User: The target is a transcriptional regulator from Thermoprotei.

Target sequence: MSFLPTPEDIKLLRKKAGLTQRELAKRACVSQSLIARIEAGTVDPRLSTLRRILKVLEESITEGTKAGDVMNSPVVYVQPEDSVEKAIKLMWKHGFSQLPVIKDDKVIGTVKEDDVLRALIREGDAILKEPVEKIMSDALPIISVNERIDVVVKILSQGVPAVLVADRGRVVGIITKTDIIAKKVRLLLHRLYEERKEEREETCTHVPK

Starting minibinder: MSEEEARAKAKLYLYLLRKAKQKYRRAVASGAPEAEVRRLESQFRQLKDRVRQWLDRHPQFRPEVEEALR

Here is the predicted structure of the unmutated complex.
Amino acid sequence: MSFLPTPEDIKLLRKKAGLTQRELAKRACVSQSLIARIEAGTVDPRLSTLRRILKVLEESITEGTKAGDVMNSPVVYVQPEDSVEKAIKLMWKHGFSQLPVIKDDKVIGTVKEDDVLRALIREGDAILKEPVEKIMSDALPIISVNERIDVVVKILSQGVPAVLVADRGRVVGIITKTDIIAKKVRLLLHRLYEERKEEREETCTHVPK
Amino acid sequence: MSEEEARAKAKLYLYLLRKAKQKYRRAVASGAPEAEVRRLESQFRQLKDRVRQWLDRHPQFRPEVEEALR
Repeated sequence: MSFLPTPEDIKLLRKKAGLTQRELAKRACVSQSLIARIEAGTVDPRLSTLRRILKVLEESITEGTKAGDVMNSPVVYVQPEDSVEKAIKLMWKHGFSQLPVIKDDKVIGTVKEDDVLRALIREGDAILKEPVEKIMSDALPIISVNERIDVVVKILSQGVPAVLVADRGRVVGIITKTDIIAKKVRLLLHRLYEERKEEREETCTHVPK
Repeated sequence: MSEEEARAKAKLYLYLLRKAKQKYRRAVASGAPEAEVRRLESQFRQLKDRVRQWLDRHPQFRPEVEEALR
């Protein structure tokens, strides 16, 4: 499919955003009849008008997107007494750079590929038989499954490699920077870039039919 | 060390060497801070030295691992 959305794409995005044609029109500062004609394919809007409509759709979809909607589940983890070798093999199998260390539903720390490499270099291959708690680092941040995705993006932008997702006191998922980047929902990624441009204010002037 | 254990270790070293090299090369290509590039280079070099020492004791695995030591 091409870069430009079709009338059908716009309709599907509106429904995904949970907006009526009237609500979309109001937020995008256009008439409801224009939205209806765009979705019916009977008019080609100006590029500036289309950008406003797409911006509203992206914002509304992002507003309703929760950590639980994008997290990887189930979480691949190790226990503190598991061997370093087990941890690095799991990282290899899944393509991960770190694993949470969890015992009795409590996040105790993080074993990172870098931690393994440093320990192996310093202490030799005997470290591979040792428990991960010997070399692990601090736990990753934990957020609610109901947390807004833009909060998750903000945490990740601060240099944190991943965020754990909890539901009712249990870790149920993980979100990495790669997961955010690899998602092909362009509208969600647009929200990330808009946060860096928050100095710009956008105003909406009511435009009657 | 059993033959099975040695083979498993050789595969693990091969994996780690490839990851360390890849991480270093990505840092160079992306223009990462100079200190980070130096840290990754040093880490890769030190891992290579450790693996070479292990290969001296397990030379049957040298052909398998040799490519990753470059």

Model: All structures and outcomes here are computed, and none has been checked by experiment.

User: What happens with Y15V and L47M together in the binder?

Model: The pair brings a large predicted loss. In the starting design, Tyr15 on helix 1 rests against the target's Ile88 and Trp92 and hydrogen-bonds to Glu113, while Leu47 on helix 2 meets Leu117 and Ile121. Valine lacks tyrosine's reach and hydroxyl, but the variant has no reliable pose, and the replacements' effects cannot be separated.

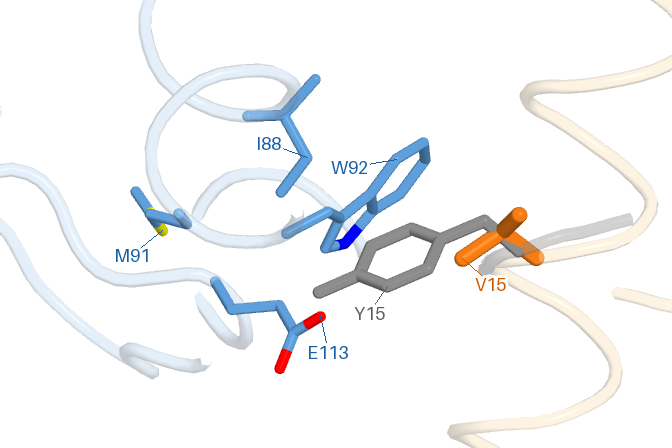
Y15V near Ile88, Trp92 and Glu113, with the old side chain gray, the new one orange and target residues blue. The close-ups each come from a single predicted structure, whose polar contacts are dashed; a bond that most other predictions lack is treated as absent in the text.

User: What about K19Y, on helix 1?

Model: It is computed to be highly unfavorable. Lys19 lies against the target's Glu113, where a positive charge is a natural partner. Tyrosine removes that charge, though without a trustworthy pose the cause stays uncertain.

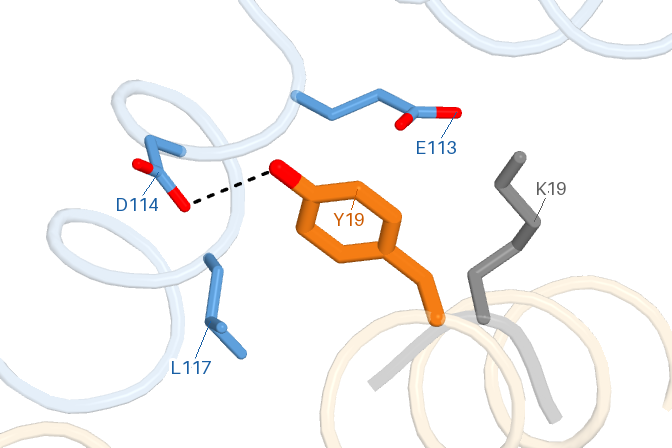
K19Y beside the target's Glu113, Asp114 and Leu117.

User: And L12F?

Model: Predicted binding is much weaker. Leu12 on helix 1 sits between the target's hydrophobic Ile88 and Leu128. A rigid ring may be too bulky there, but the variant cannot be placed with confidence.

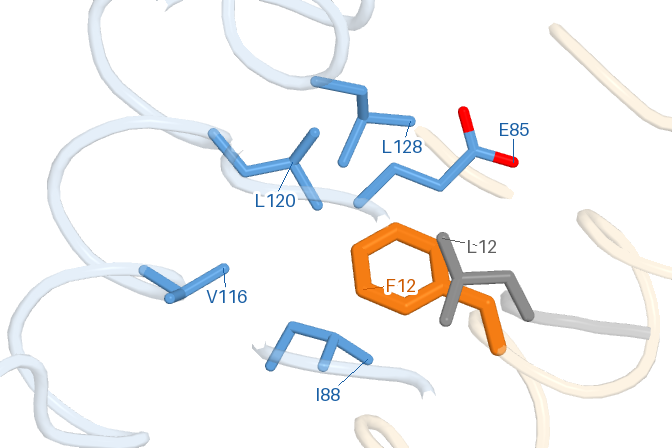
L12F among target residues including Ile88, Leu120 and Leu128.

User: How does Q43V fare?

Model: It underperforms in silico. Gln43 reaches from helix 2 to the target's Leu117. Valine is more hydrophobic, but also shorter and less suited to a helix, and either drawback could matter. No dependable pose settles the question.

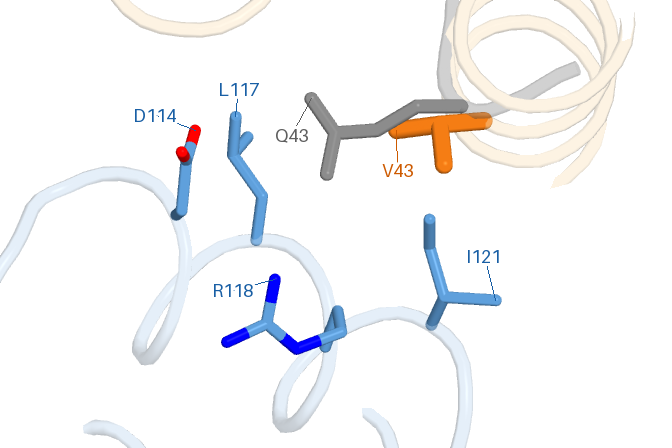
Q43V near the target's Leu117, Arg118 and Ile121.

User: What does K23Q do?

Model: The predicted loss is large. Lys23 on helix 1 forms a salt bridge with the target's Asp114, which neutral glutamine cannot reproduce. That is a plausible cause, although the variant's placement is unresolved.

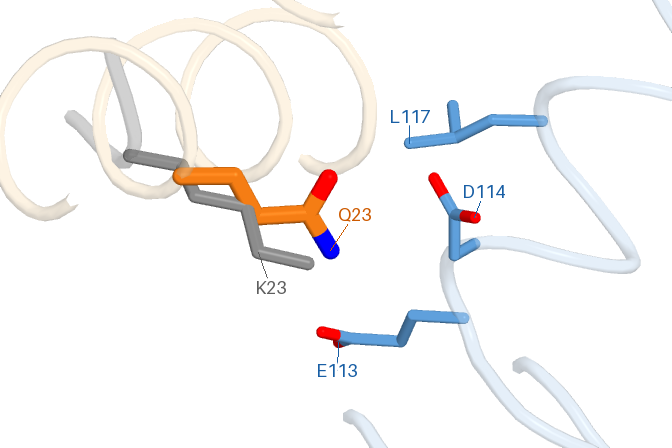
K23Q beside the target's Glu113, Asp114 and Leu117.

User: And K19G?

Model: This variant underperforms badly in silico and yields no credible pose. Glycine removes the side chain that meets the target's Glu113, and it may also loosen helix 1.

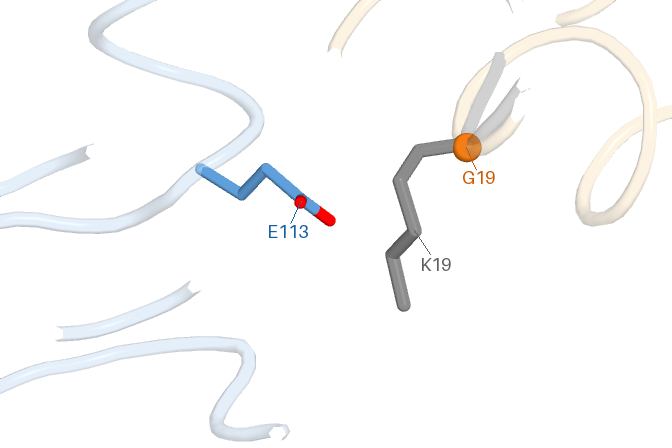
K19G laid onto the earlier design's pose, near the target's Glu113.

User: What about K9V, on helix 1?

Model: It gives a large predicted gain and becomes the current lead. Lys9 forms a salt bridge with the target's Asp125 and touches Leu128, and valine keeps only the Leu128 contact. Elsewhere, the binder's Arg50 gains a hydrogen bond to the backbone of Leu120, while its Arg39 loses a salt bridge with Asp114. A compact nonpolar residue may let the binder settle better, outweighing the lost charge pairs.

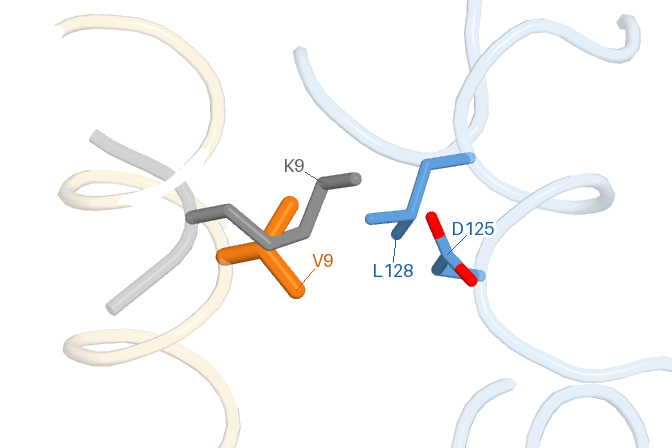
K9V beside the target's Asp125 and Leu128.

User: Suppose A8E and K19Y are added to that lead.

Model: Together they outperform it in silico, so both carry forward. Ala8 on helix 1 has no steady contact, whereas Glu8 forms a salt bridge with the target's Lys89. Tyr19 gives up lysine's salt bridge with Glu113 but still lies against it, reaches Leu117 and hydrogen-bonds to Asp114. The binder's Tyr13 also gains contact with Asp125.

Neither replacement can take sole credit. Since K19Y alone fares poorly in the starting design, its effect seems to depend on the surrounding sequence.

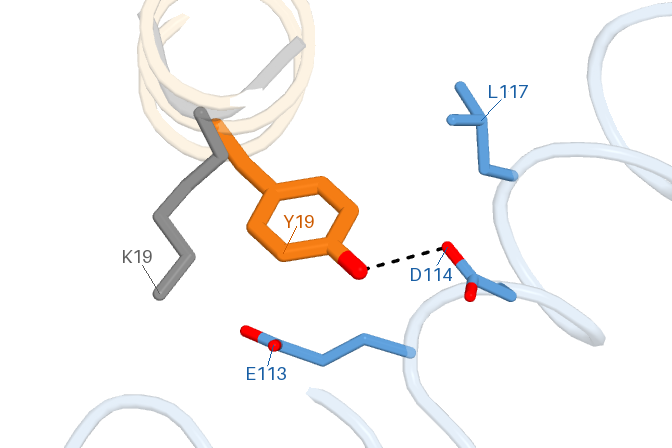
K19Y with the target's Glu113, Asp114 and Leu117.

User: How do Y15F and K23S compare with the current lead?

Model: Predicted binding is far weaker. Phe15 keeps the contacts with the target's Ile88, Trp92 and Glu113, but has no hydroxyl for the hydrogen bond to Glu113. Ser23 loses the Asp114 salt bridge and finds no steady partner. The binder's Tyr13 and Trp54 also let go of Asp125. Either replacement, or both, could be responsible.

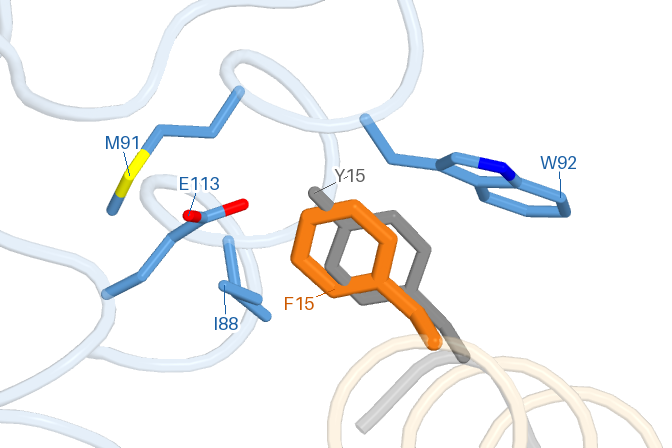
Y15F near the target's Ile88, Trp92 and Glu113.

User: And E5P with K23M?

Model: That combination is computed to be unfavorable. Glu5, early in helix 1, forms a salt bridge with the target's Lys129, while proline makes no lasting contact. Met23 has roughly lysine's length without its charge, and only grazes Asp114. Each replacement removes a charge pair, so their shares of the loss are unclear.

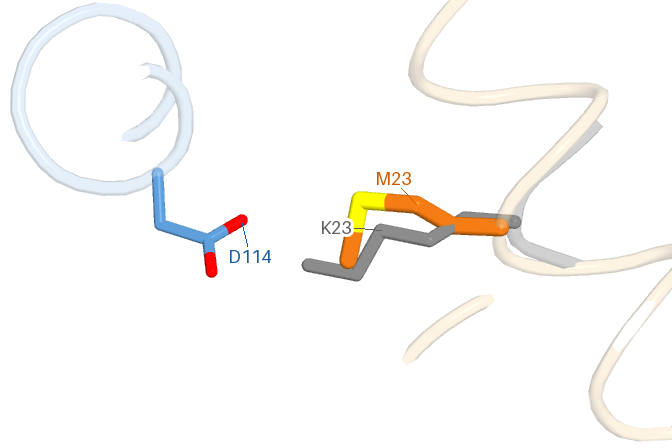
K23M beside the target's Asp114.

User: What comes of R50H, on helix 2?

Model: A large predicted loss. Arg50 hydrogen-bonds to the backbone of the target's Leu120, Ile121 and Arg122, near the end of a helix, and touches Gly124 in the adjoining loop. Histidine keeps only the Gly124 contact, and the binder's Tyr13 and Trp54 lose Asp125. Arginine's long reach and positive tip probably suit the carbonyl oxygens exposed at a helix end.

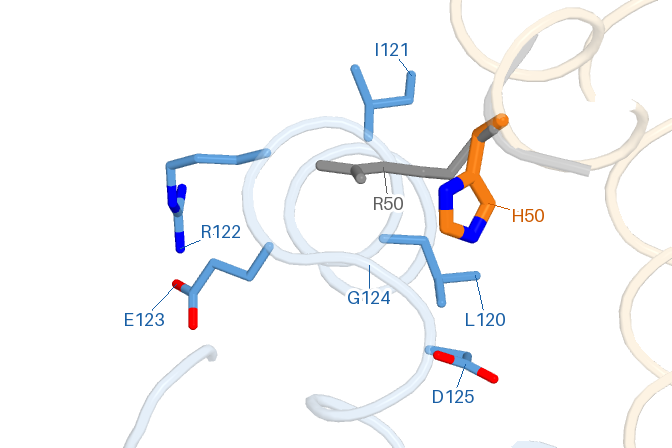
R50H beside the target's stretch from Leu120 to Asp125.

User: What about E8S?

Model: Predicted binding is essentially unchanged, and the lead keeps Glu8. Serine trades the salt bridge with the target's Lys89 for hydrogen bonds to Glu85 and Lys89. This suggests that a neutral polar residue serves about as well here.

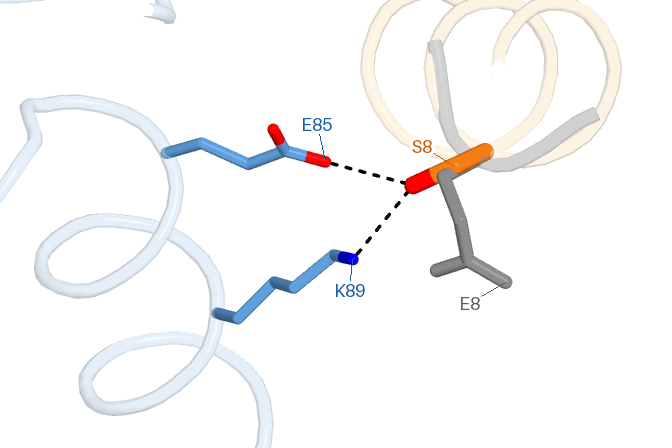
E8S with the target's Glu85 and Lys89.

User: And Y15I?

Model: It is computed to be strongly unfavorable. Isoleucine still touches the target's Trp92 but loses Ile88 and Glu113, including the hydrogen bond, and the binder's Lys11 loses Trp92. Hydrophobicity alone seems insufficient, since tyrosine's ring and hydroxyl span both nonpolar and acidic partners.

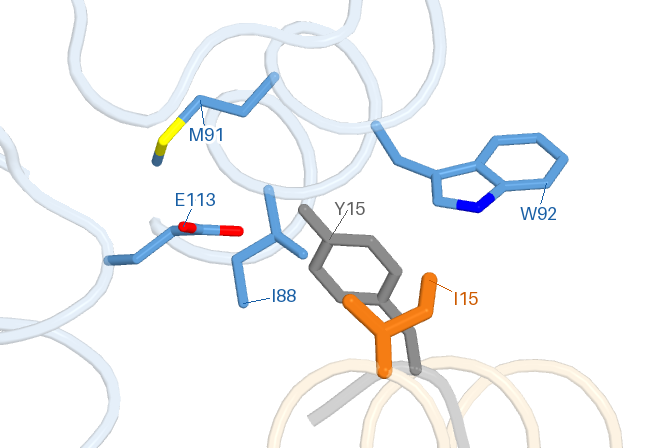
Y15I near the target's Ile88, Trp92 and Glu113.

User: How about Y13F together with R50D?

Model: The pair falls far short of the current lead in silico, with no convincing pose. Tyr13 on helix 1 touches the target's Leu120 and Asp125 and hydrogen-bonds to the Asp125 backbone, using a hydroxyl that phenylalanine lacks. Asp50 is short and negative, a poor match for the carbonyls arginine reaches. Both could contribute.

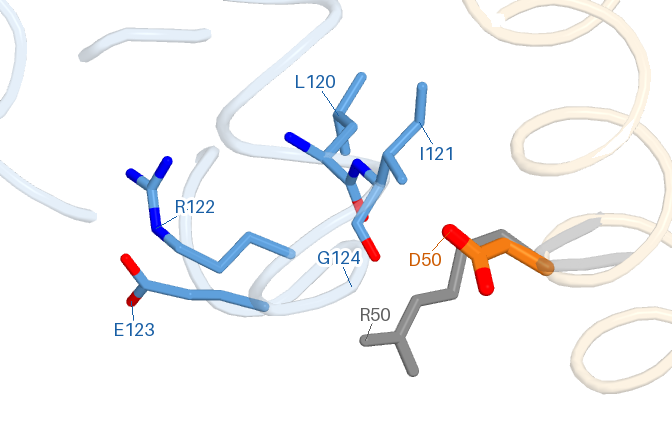
R50D laid onto the earlier design's pose, near the target's Leu120 to Gly124.

User: What does Q46G do?

Model: Predicted binding is weaker. Gln46 on helix 2 covers the target's Ile121, which glycine hardly reaches. New contacts from the binder's Leu12 to Trp92 and Gln43 to Ile121 apparently do not compensate, and glycine may also destabilize the helix.

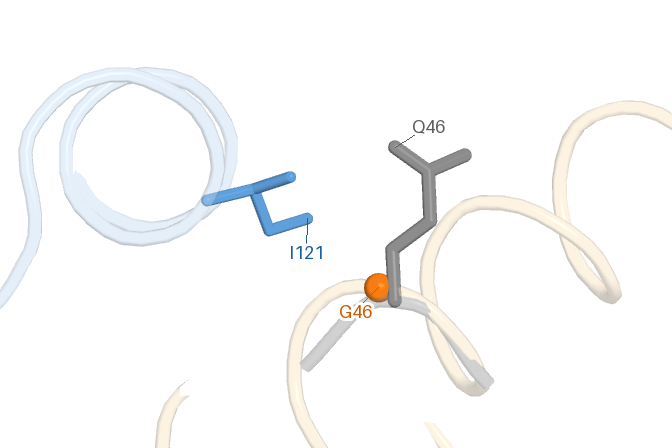
Q46G beside the target's Ile121.

User: And R50Y?

Model: It underperforms by a wide margin in silico. Tyr50 still meets the target's Gly124 and hydrogen-bonds to the Asp125 backbone, but the bonds to Leu120, Ile121 and Arg122 vanish. The binder's Tyr13 trades its packing and backbone bond at Asp125 for a bond to that side chain, and Val9 loses Leu128. As with histidine, a ring seems unable to replace arginine's grip on the helix end.

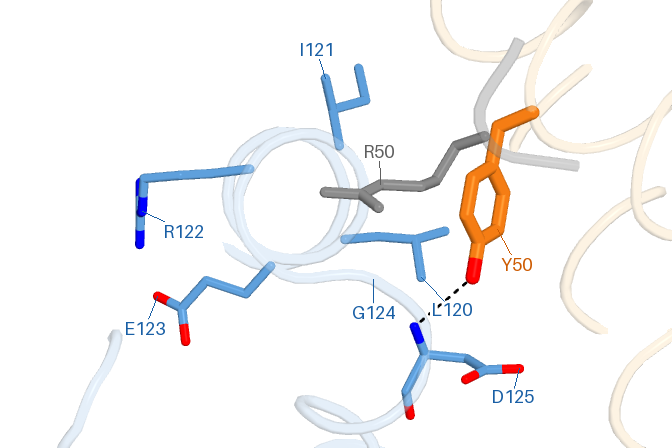
R50Y beside the target's stretch from Leu120 to Asp125.

User: What about L16F, on helix 1?

Model: This is a predicted gain, and the variant becomes the current lead. In the previous lead, Leu16 touches only the target's Leu120, whereas phenylalanine also reaches Glu113, Val116 and Leu117. The larger ring probably fills this mostly hydrophobic surface better.

Nearby, the binder's Val9 shifts from Leu128 to Asp125 and Gln43 gains Ile121, while Tyr13 and Arg50 lose their contacts with Leu120.

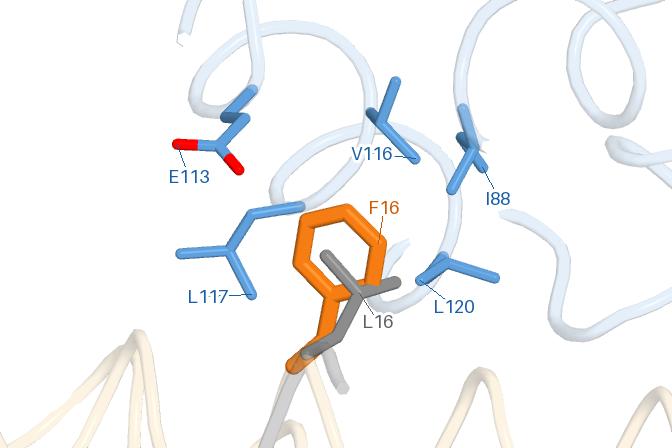
L16F among target residues including Glu113, Val116, Leu117 and Leu120.

User: Which design is best overall?

Model: That last variant, which carries A8E, K9V, L16F and K19Y. Its interface is confidently modelled, and its predicted binding is far stronger than the starting design's.

Final sequence: MSEEEAREVAKLYLYFLRYAKQKYRRAVASGAPEAEVRRLESQFRQLKDRVRQWLDRHPQFRPEVEEALR

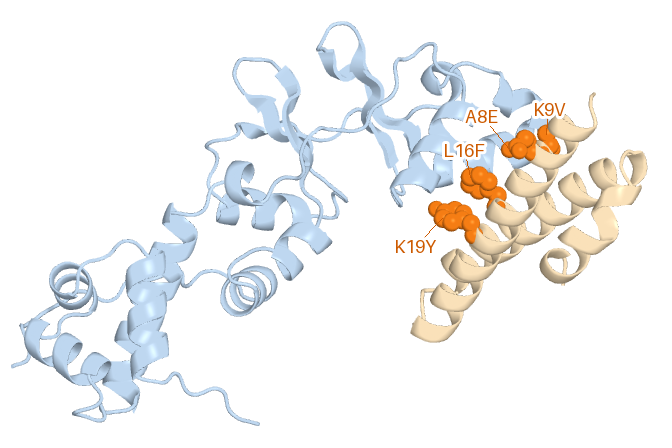
The whole final complex, with the target pale blue, the binder pale orange and side chains that differ from the start as orange spheres.

User: So what does this target want from a binder?

Model: The predictions favor a hydrophobic center bordered by specific polar contacts. On binder helix 1, Leu12 fits the target's Ile88 and Leu128, and Phe16 covers Val116, Leu117 and Leu120. On helix 2, Gln43, Gln46 and Leu47 gather around Ile121, with Leu47 also meeting Leu117.

At the border, the favored binder residues are Tyr15 for the target's Trp92 and Glu113, Lys23 for Asp114, and Arg50 for the backbone of Ile121 and Arg122. Tyr13 and Tyr19 hydrogen-bond to Asp125 and Asp114 respectively, though Tyr19 succeeds only alongside Val9 and Glu8. Position 9 prefers compact valine to lysine. Position 8 accepts glutamate or serine, and in the final model Glu8 sits near the target's like-charged Glu85 without its Lys89 salt bridge.

The predictions argue against phenylalanine at 12, valine at 43, glycine at 19 or 46, a neutral residue at 23, and giving up Tyr15 or Arg50.